Nanobody design against a bacterial SnoaL-like domain-containing protein

Target sequence (possibly one domain of the full protein): MTHPLKLTWETYTASWKAATPTEKQTLFAQSLDPQCVYNDPNVAAQGWRELTAYMEAFHQQVPGGHFQTKTFVSHHQQSMATWNMLDGNGQVIGEGTSYGKYNDQGKLVAMTGFFAAA

Starting nanobody sequence: QVKLEESGGGSVQAGGSLRLSCAASGHISSNGIMGWFRQVPGKEREGVARIFTGSGVTWYADSVRDRFTISQDNAKNTVYLQMNSLKLEDTAIYYCTLINFGSRGFANAERVWGQGTQVTVSS

A model of the two together, with the target as the first chain:
């Protein structure tokens, strides 16, 4: 049986691949607190609106880009995941690690990604 | 390479207004993130406002929301920060920043900082 936090994490991960804002919002409603904070080495994005804008900027540079979880561990409403970044042809173009923090309803309130920057 | 030219800083009495400008030059991607951080000496920089230049989506720190407005002129690769109802605690060095995405998105993004401009608010 899949751990509930892993299901939440995978729902969030799928939102990076979703093609439209409506599809992203559906996945956000299942996985993200509306006040969630996303961080990586390049950006801080707060809330669904800013996160959507960042995801759209990503897709303009990497058409069809998305993420695939490699490993996932969790405890005490927190998670660590490793992942691959893939382009629209399925080629791995990057990898990284992300920290997740969840509220009492099992939704993500913080997502912090780590990867090498150029 | 990519450079940022900041202007508009200075001194003003509390309750007054200032407008900061930041013009980017060089090879600028069609979308990126521009905005301002500020720093009080001895403290860490904090984000003030930012705009996704492709979509126009904005963000503001809670301490400045409803008083500051970020806007852009994409034809000039320039962003503006209108700062109204200034308070003593807004005194800081304001740094413009740009995140310029490359063809591999996040993997070859370039972060650029301006030189900083002093904003001083007095009573």
């Amino acid at each position: 049986m899949t751990h509930p936090l892993k299901l939440t994490w995978e729902t969030y991960t799928a939102s990076w691949k979703a093609a439209t804002p409506t599809e992203k919002q559906t996945l956000f409603a299942q996985s993200l607190d509306p006040q969630c904070v996303y961080n990586d080495p390049n950006v801080a994005a707060q809330g669904w609106r800013e996160l959507t804008a960042y995801m759209e900027a990503f897709h303009q540079q990497v058409p069809g880009g998305h993420f695939q979880t490699k490993t996932f561990v969790s405890h005490h409403q927190q998670s660590m995941a490793t992942w691959n970044m893939l382009d629209g042809n399925g080629q791995v173009i990057g990898e990284g690690t992300s920290y997740g923090k969840y509220n009492d309803q099992g939704k993500l309130v913080a997502m912090t990604g780590f990867f090498a920057a150029a | 390479q990519v450079k940022l030219e900041e202007s508009g800083g200075g001194s003003v009495q509390a309750g007054g207004s200032l407008r900061l400008s930041c013009a980017a030059s060089g090879h600028i991607s069609s979308n990126g993130i521009m905005g301002w951080f500020r720093q009080v000496p001895g403290k860490e920089r904090e984000g003030v406002a930012r705009i996704f230049t492709g979509s126009g989506v904005t963000w503001y720190a809670d301490s400045v929301r409803d008083r500051f407005t970020i806007s852009q002129d994409n034809a000039k690769n320039t962003v503006y920060l209108q700062m109204n109802s200034l308070k003593l605690e807004d005194t800081a060095i304001y740094y413009c920043t740009l995140i310029n995405f490359g063809s591999r998105g996040f993997a070859n993004a370039e972060r650029v900082w301006g030189q900083g401009t002093q904003v001083t608010v007095s009573s």

The site on the target comprises a helical face from Arg49 to Gln61, a strand from Val43 to Gln46, and loop residues including Pro41, Asn42 and Phe115. The starting nanobody reaches it with all three CDRs. Residues are numbered sequentially along each chain, not by an antibody scheme.

All structures and binding outcomes here are computed predictions, not measurements. Each trial edits the template, meaning the best design so far, and is compared with it.

Trial 1. Arg111Thr in CDR3 is computed to be strongly unfavorable. The template's arginine hydrogen bonds to the backbone of target Asn42, whereas the variant cannot be placed reliably on the target. Threonine is short and uncharged, and probably cannot reach that loop.

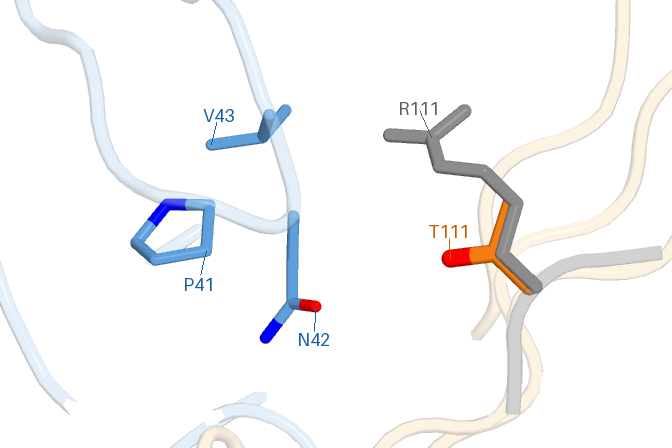
Arg111Thr beside target Pro41, Asn42 and Val43, with the old side chain in gray, the new one in orange and target residues in blue. These views use one predicted model apiece and draw its polar contacts as dashes; the text follows the consensus of the predictions, so the two can differ.

Trial 2. Arg111Ser gives a much poorer predicted binder, again with no dependable model of the complex. Serine lacks threonine's branching yet fares similarly, which suggests that the problem is lost reach or charge near target Asn42. The template keeps its arginine.

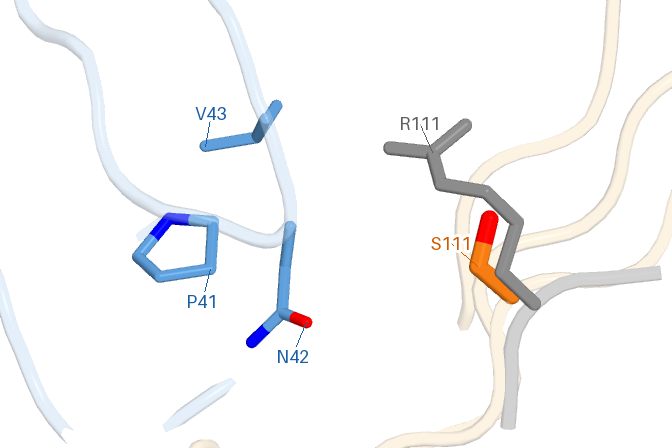
Arg111Ser near target Pro41, Asn42 and Val43.

Trial 3. With Gly54Arg in CDR2, predicted binding is improved. The glycine has no consistent contact, while arginine lies against target Gln60 and hydrogen bonds to it. Binder Asn31 also gains a hydrogen bond to the backbone of target Ala57, though binder Val57 loses touch with target Glu50. A long polar side chain seems to suit the glutamine, and this variant becomes the template.

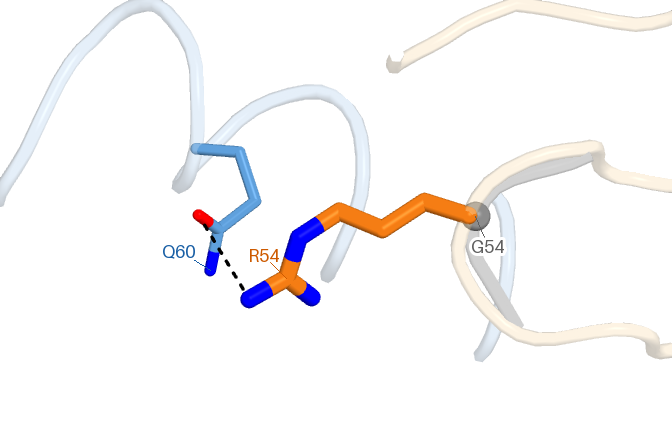
Gly54Arg next to target Gln60.

Trial 4. Ile99Met in CDR3 sharply reduces predicted binding. Isoleucine rests against target Asn42 and Val43; methionine retains only Asn42, and the backbone of binder Thr58 loses a hydrogen bond to target Arg49. Replacing a compact, branched side chain with a longer, flexible one may disturb how the nanobody sits. The edit is dropped.

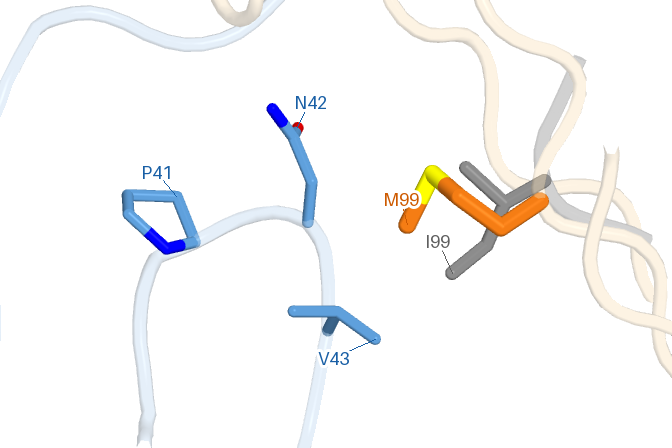
Ile99Met with target Pro41, Asn42 and Val43.

Trial 5. Phe101Asp in CDR3 is computed to be highly unfavorable. The phenylalanine ring lies against Tyr54, Ala57 and Gln61 of the target helix, and with aspartate no reliable binding mode emerges. The likely cost is losing a broad nonpolar surface and putting a charge where it would have to shed water. Phe101 stays.

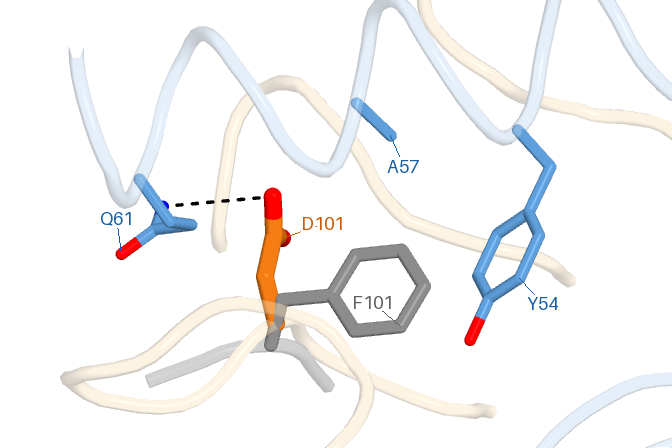
Phe101Asp facing target Tyr54, Ala57 and Gln61.

Trial 6. Asn31Ile in CDR1 yields a poorer predicted binder and is not kept. Asparagine touches target Ala57 and Gln60 and hydrogen bonds to the Ala57 backbone. Isoleucine, whose side chain cannot form hydrogen bonds, holds no lasting contact. Binder Ser30 picks up a hydrogen bond to target Gln61, apparently without making up the loss.

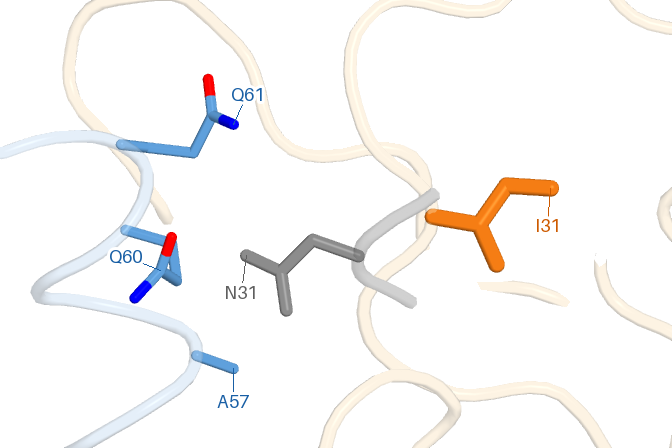
Asn31Ile near target Ala57, Gln60 and Gln61.

Trial 7. Under Val57Asn+Gly102Ala, predicted binding is greatly reduced. In the template, CDR2 Val57 sits against target Arg49 and Ala53, and CDR3 Gly102 only grazes target Gln61. The variant's placement is uncertain. Asparagine may spoil a nonpolar contact, or alanine may restrict a loop shape that glycine allows, but the effects cannot be separated. Neither edit is kept.

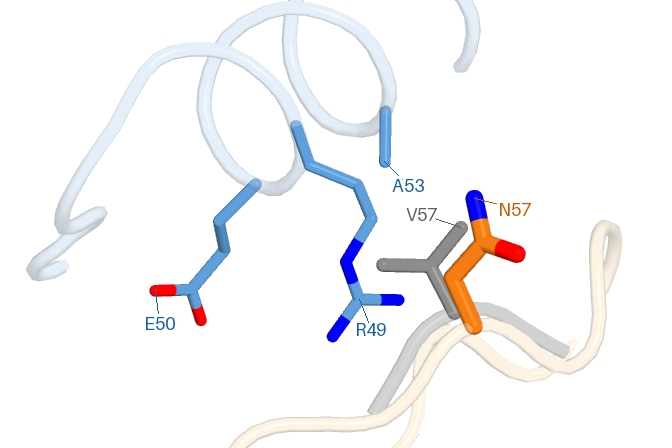
Val57Asn, overlaid on the template's pose, with target Arg49, Glu50 and Ala53.

Trial 8. Asn31Arg+Ser103Tyr makes a far poorer predicted binder, with no trustworthy bound structure. The pair replaces the asparagine bonded to the backbone of target Ala57 and a CDR3 serine that just brushes target Gln61 and Val62. Both new side chains are much bulkier and could crowd this end of the helix, though either might be responsible. The template stands.

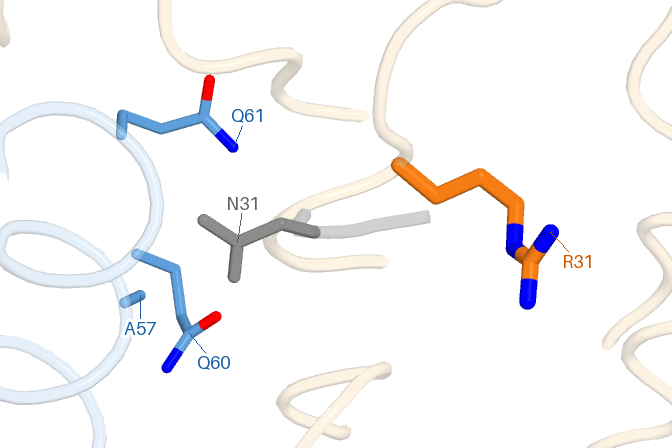
Asn31Arg, superimposed on the template's pose, with target Ala57, Gln60 and Gln61.

Trial 9. Phe52Ile+Phe106Ile is computed to be very unfavorable and is discarded. CDR2 Phe52 covers target Glu50, Ala53 and Tyr54. CDR3 Phe106 nestles among target Trp16, Tyr54, Phe58, Phe67, Met85 and Phe115, and its backbone hydrogen bonds to target Asn42. The variant finds no convincing position. Isoleucine is hydrophobic too, so ring size and shape probably matter at one or both sites.

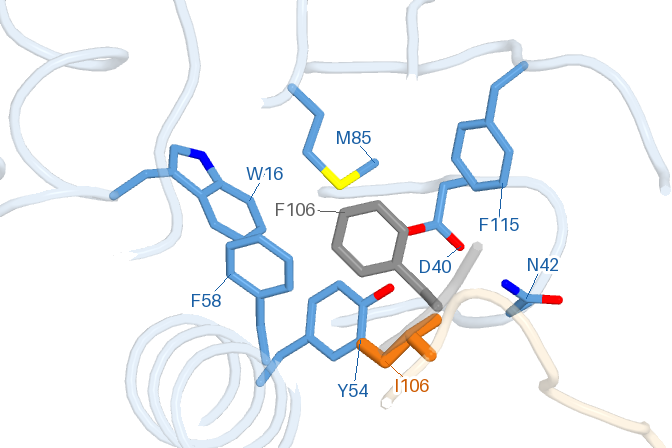
Phe106Ile, overlaid on the template's pose, among target residues including Trp16, Tyr54, Phe58, Met85 and Phe115.

Trial 10. Asn31Asp greatly reduces predicted binding, and the complex is no longer modelled reliably. Aspartate nearly matches asparagine in shape, but it is negatively charged and lacks the amide NH2 that can donate to the backbone carbonyl of target Ala57. Taken with the isoleucine result, this points to a need for a hydrogen bond donor. Asn31 is retained.

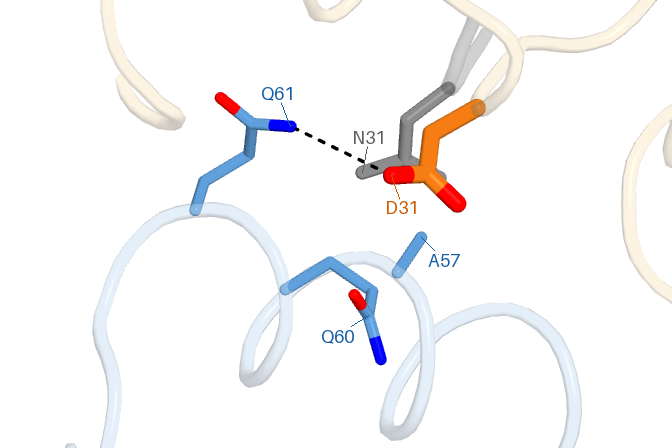
Asn31Asp beside target Ala57, Gln60 and Gln61.

Trial 11. Arg111Lys produces a better predicted binder. Where arginine hydrogen bonds to the backbone of target Asn42, lysine bonds to that of Pro41. In addition, the backbone of binder Phe101 bonds to target Gln61, and binder Ala107 meets target Phe115. Unlike threonine and serine, lysine preserves length and positive charge, and its smaller tip may let CDR3 settle more closely. This is the new template.

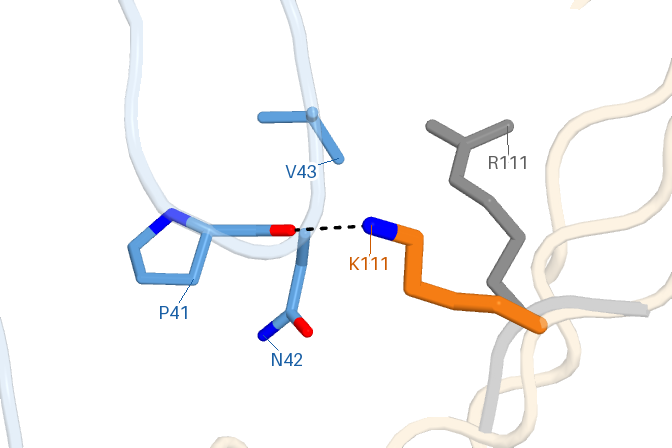
Arg111Lys alongside target Pro41, Asn42 and Val43.

Trial 12. With Arg50Tyr in CDR2, predicted binding is reduced by a wide margin. Arginine lies against target Ala44 and Glu50, hydrogen bonding to the backbone of the first and forming a salt bridge with the second. The variant has no well-defined placement. A neutral, rigid tyrosine presumably cannot link strand and helix in this way, and Arg50 stays.

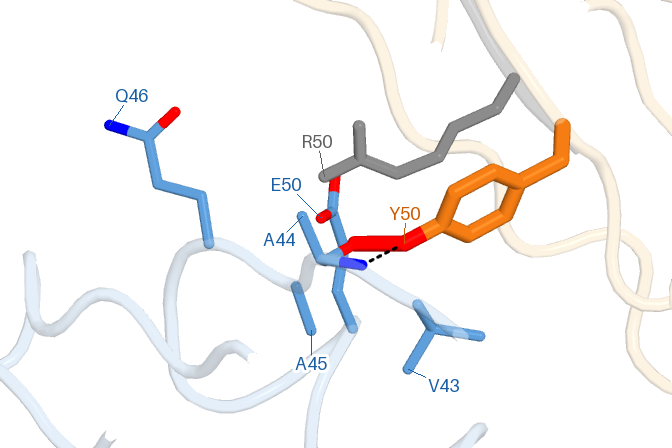
Arg50Tyr near the target strand from Val43 to Gln46 and target Glu50.

Trial 13. Ser55Met in CDR2 leaves predicted binding essentially unchanged. Serine only skims target Ala53, whereas methionine rests against Ala53 and Glu56. Meanwhile, the backbone hydrogen bond from binder Phe101 to target Gln61 disappears. The extra contact brings no clear net benefit, so the template keeps serine.

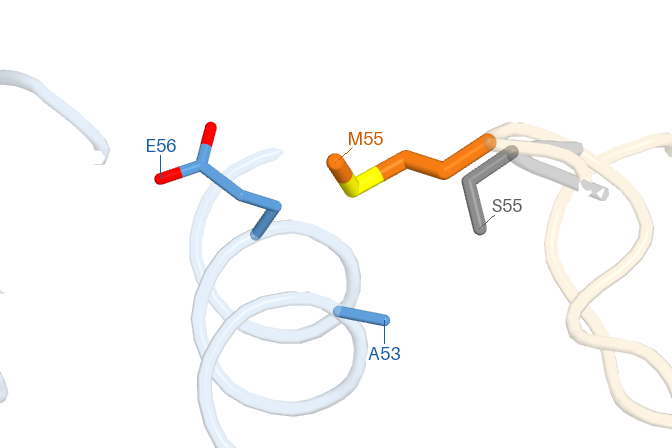
Ser55Met with target Ala53 and Glu56.

Trial 14. Arg54Lys is computed to be about neutral. In the current template, arginine touches target Gln60 without a hydrogen bond; lysine keeps the contact and adds one. Either long, positive side chain appears to serve here, and Arg54 is retained.

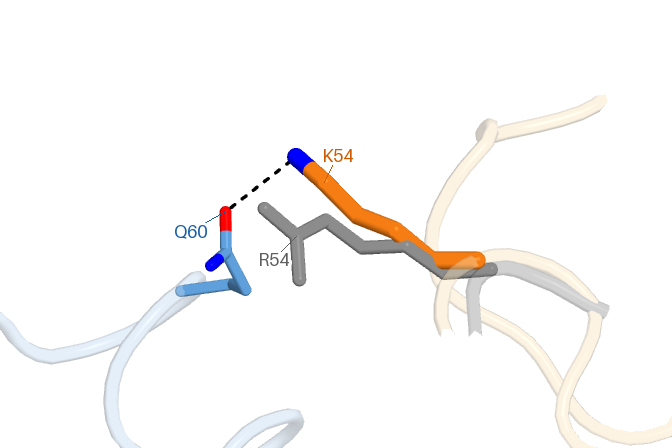
Arg54Lys against target Gln60.

Trial 15. Ile99Val+Ala109Pro in CDR3 is computed to be favorable and is carried forward. Valine gives up isoleucine's contact with target Val43 and only grazes Asn42, while proline rests against Asn42 as alanine does. Binder Lys111 gains a hydrogen bond to target Asn42, and the backbone of binder Phe101 loses its bond to target Gln61. Proline may stiffen the loop while valine keeps a compact branched shape, but neither can be credited alone. Since this variant also loses Val43, that loss by itself is unlikely to explain the methionine result.

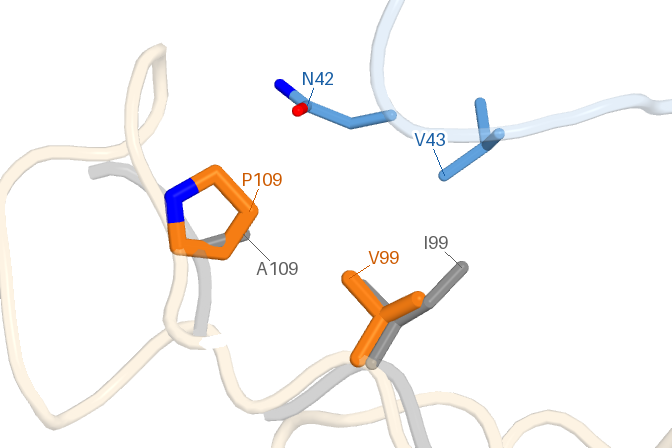
Ile99Val+Ala109Pro beside target Asn42 and Val43.

The best design overall carries Gly54Arg+Ile99Val+Ala109Pro+Arg111Lys. It is a far better predicted binder than the starting nanobody, and its interface is modelled with confidence.

Final sequence: QVKLEESGGGSVQAGGSLRLSCAASGHISSNGIMGWFRQVPGKEREGVARIFTRSGVTWYADSVRDRFTISQDNAKNTVYLQMNSLKLEDTAIYYCTLVNFGSRGFANPEKVWGQGTQVTVSS

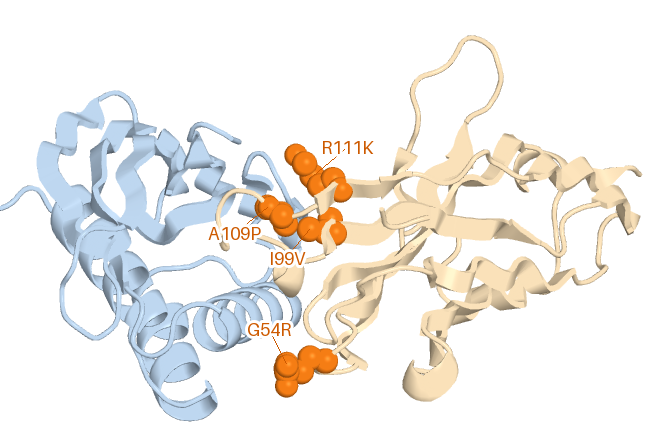
The whole final complex, with the target in pale blue, the binder in pale orange and side chains that differ from the start as orange spheres.

Along the target helix, the predictions favor aromatic rings around Tyr54, supplied by binder Phe52, Phe101 and Phe106, though only Phe101 is tested alone. They also favor well-placed polar groups on the binder: a small neutral donor at position 31 for the backbone of target Ala57, arginine at 50 to span target Ala44 and Glu50, and arginine or lysine at 54 for target Gln60. Binder Ile33 and Trp59, both untested, meet the target strand at Val43 and Gln46.

At the target's Pro41 and Asn42 loop, the predictions favor a long positive side chain at binder position 111, preferably lysine, along with Val99 and Pro109 as a pair. They argue against short hydroxyl side chains at 111, methionine at 99, aspartate at 101, tyrosine at 50, and isoleucine or aspartate at 31. The pairs Val57Asn+Gly102Ala, Asn31Arg+Ser103Tyr and Phe52Ile+Phe106Ile are also disfavored. Added contact alone, as at positions 55 and 54 in trials 13 and 14, need not improve predicted binding.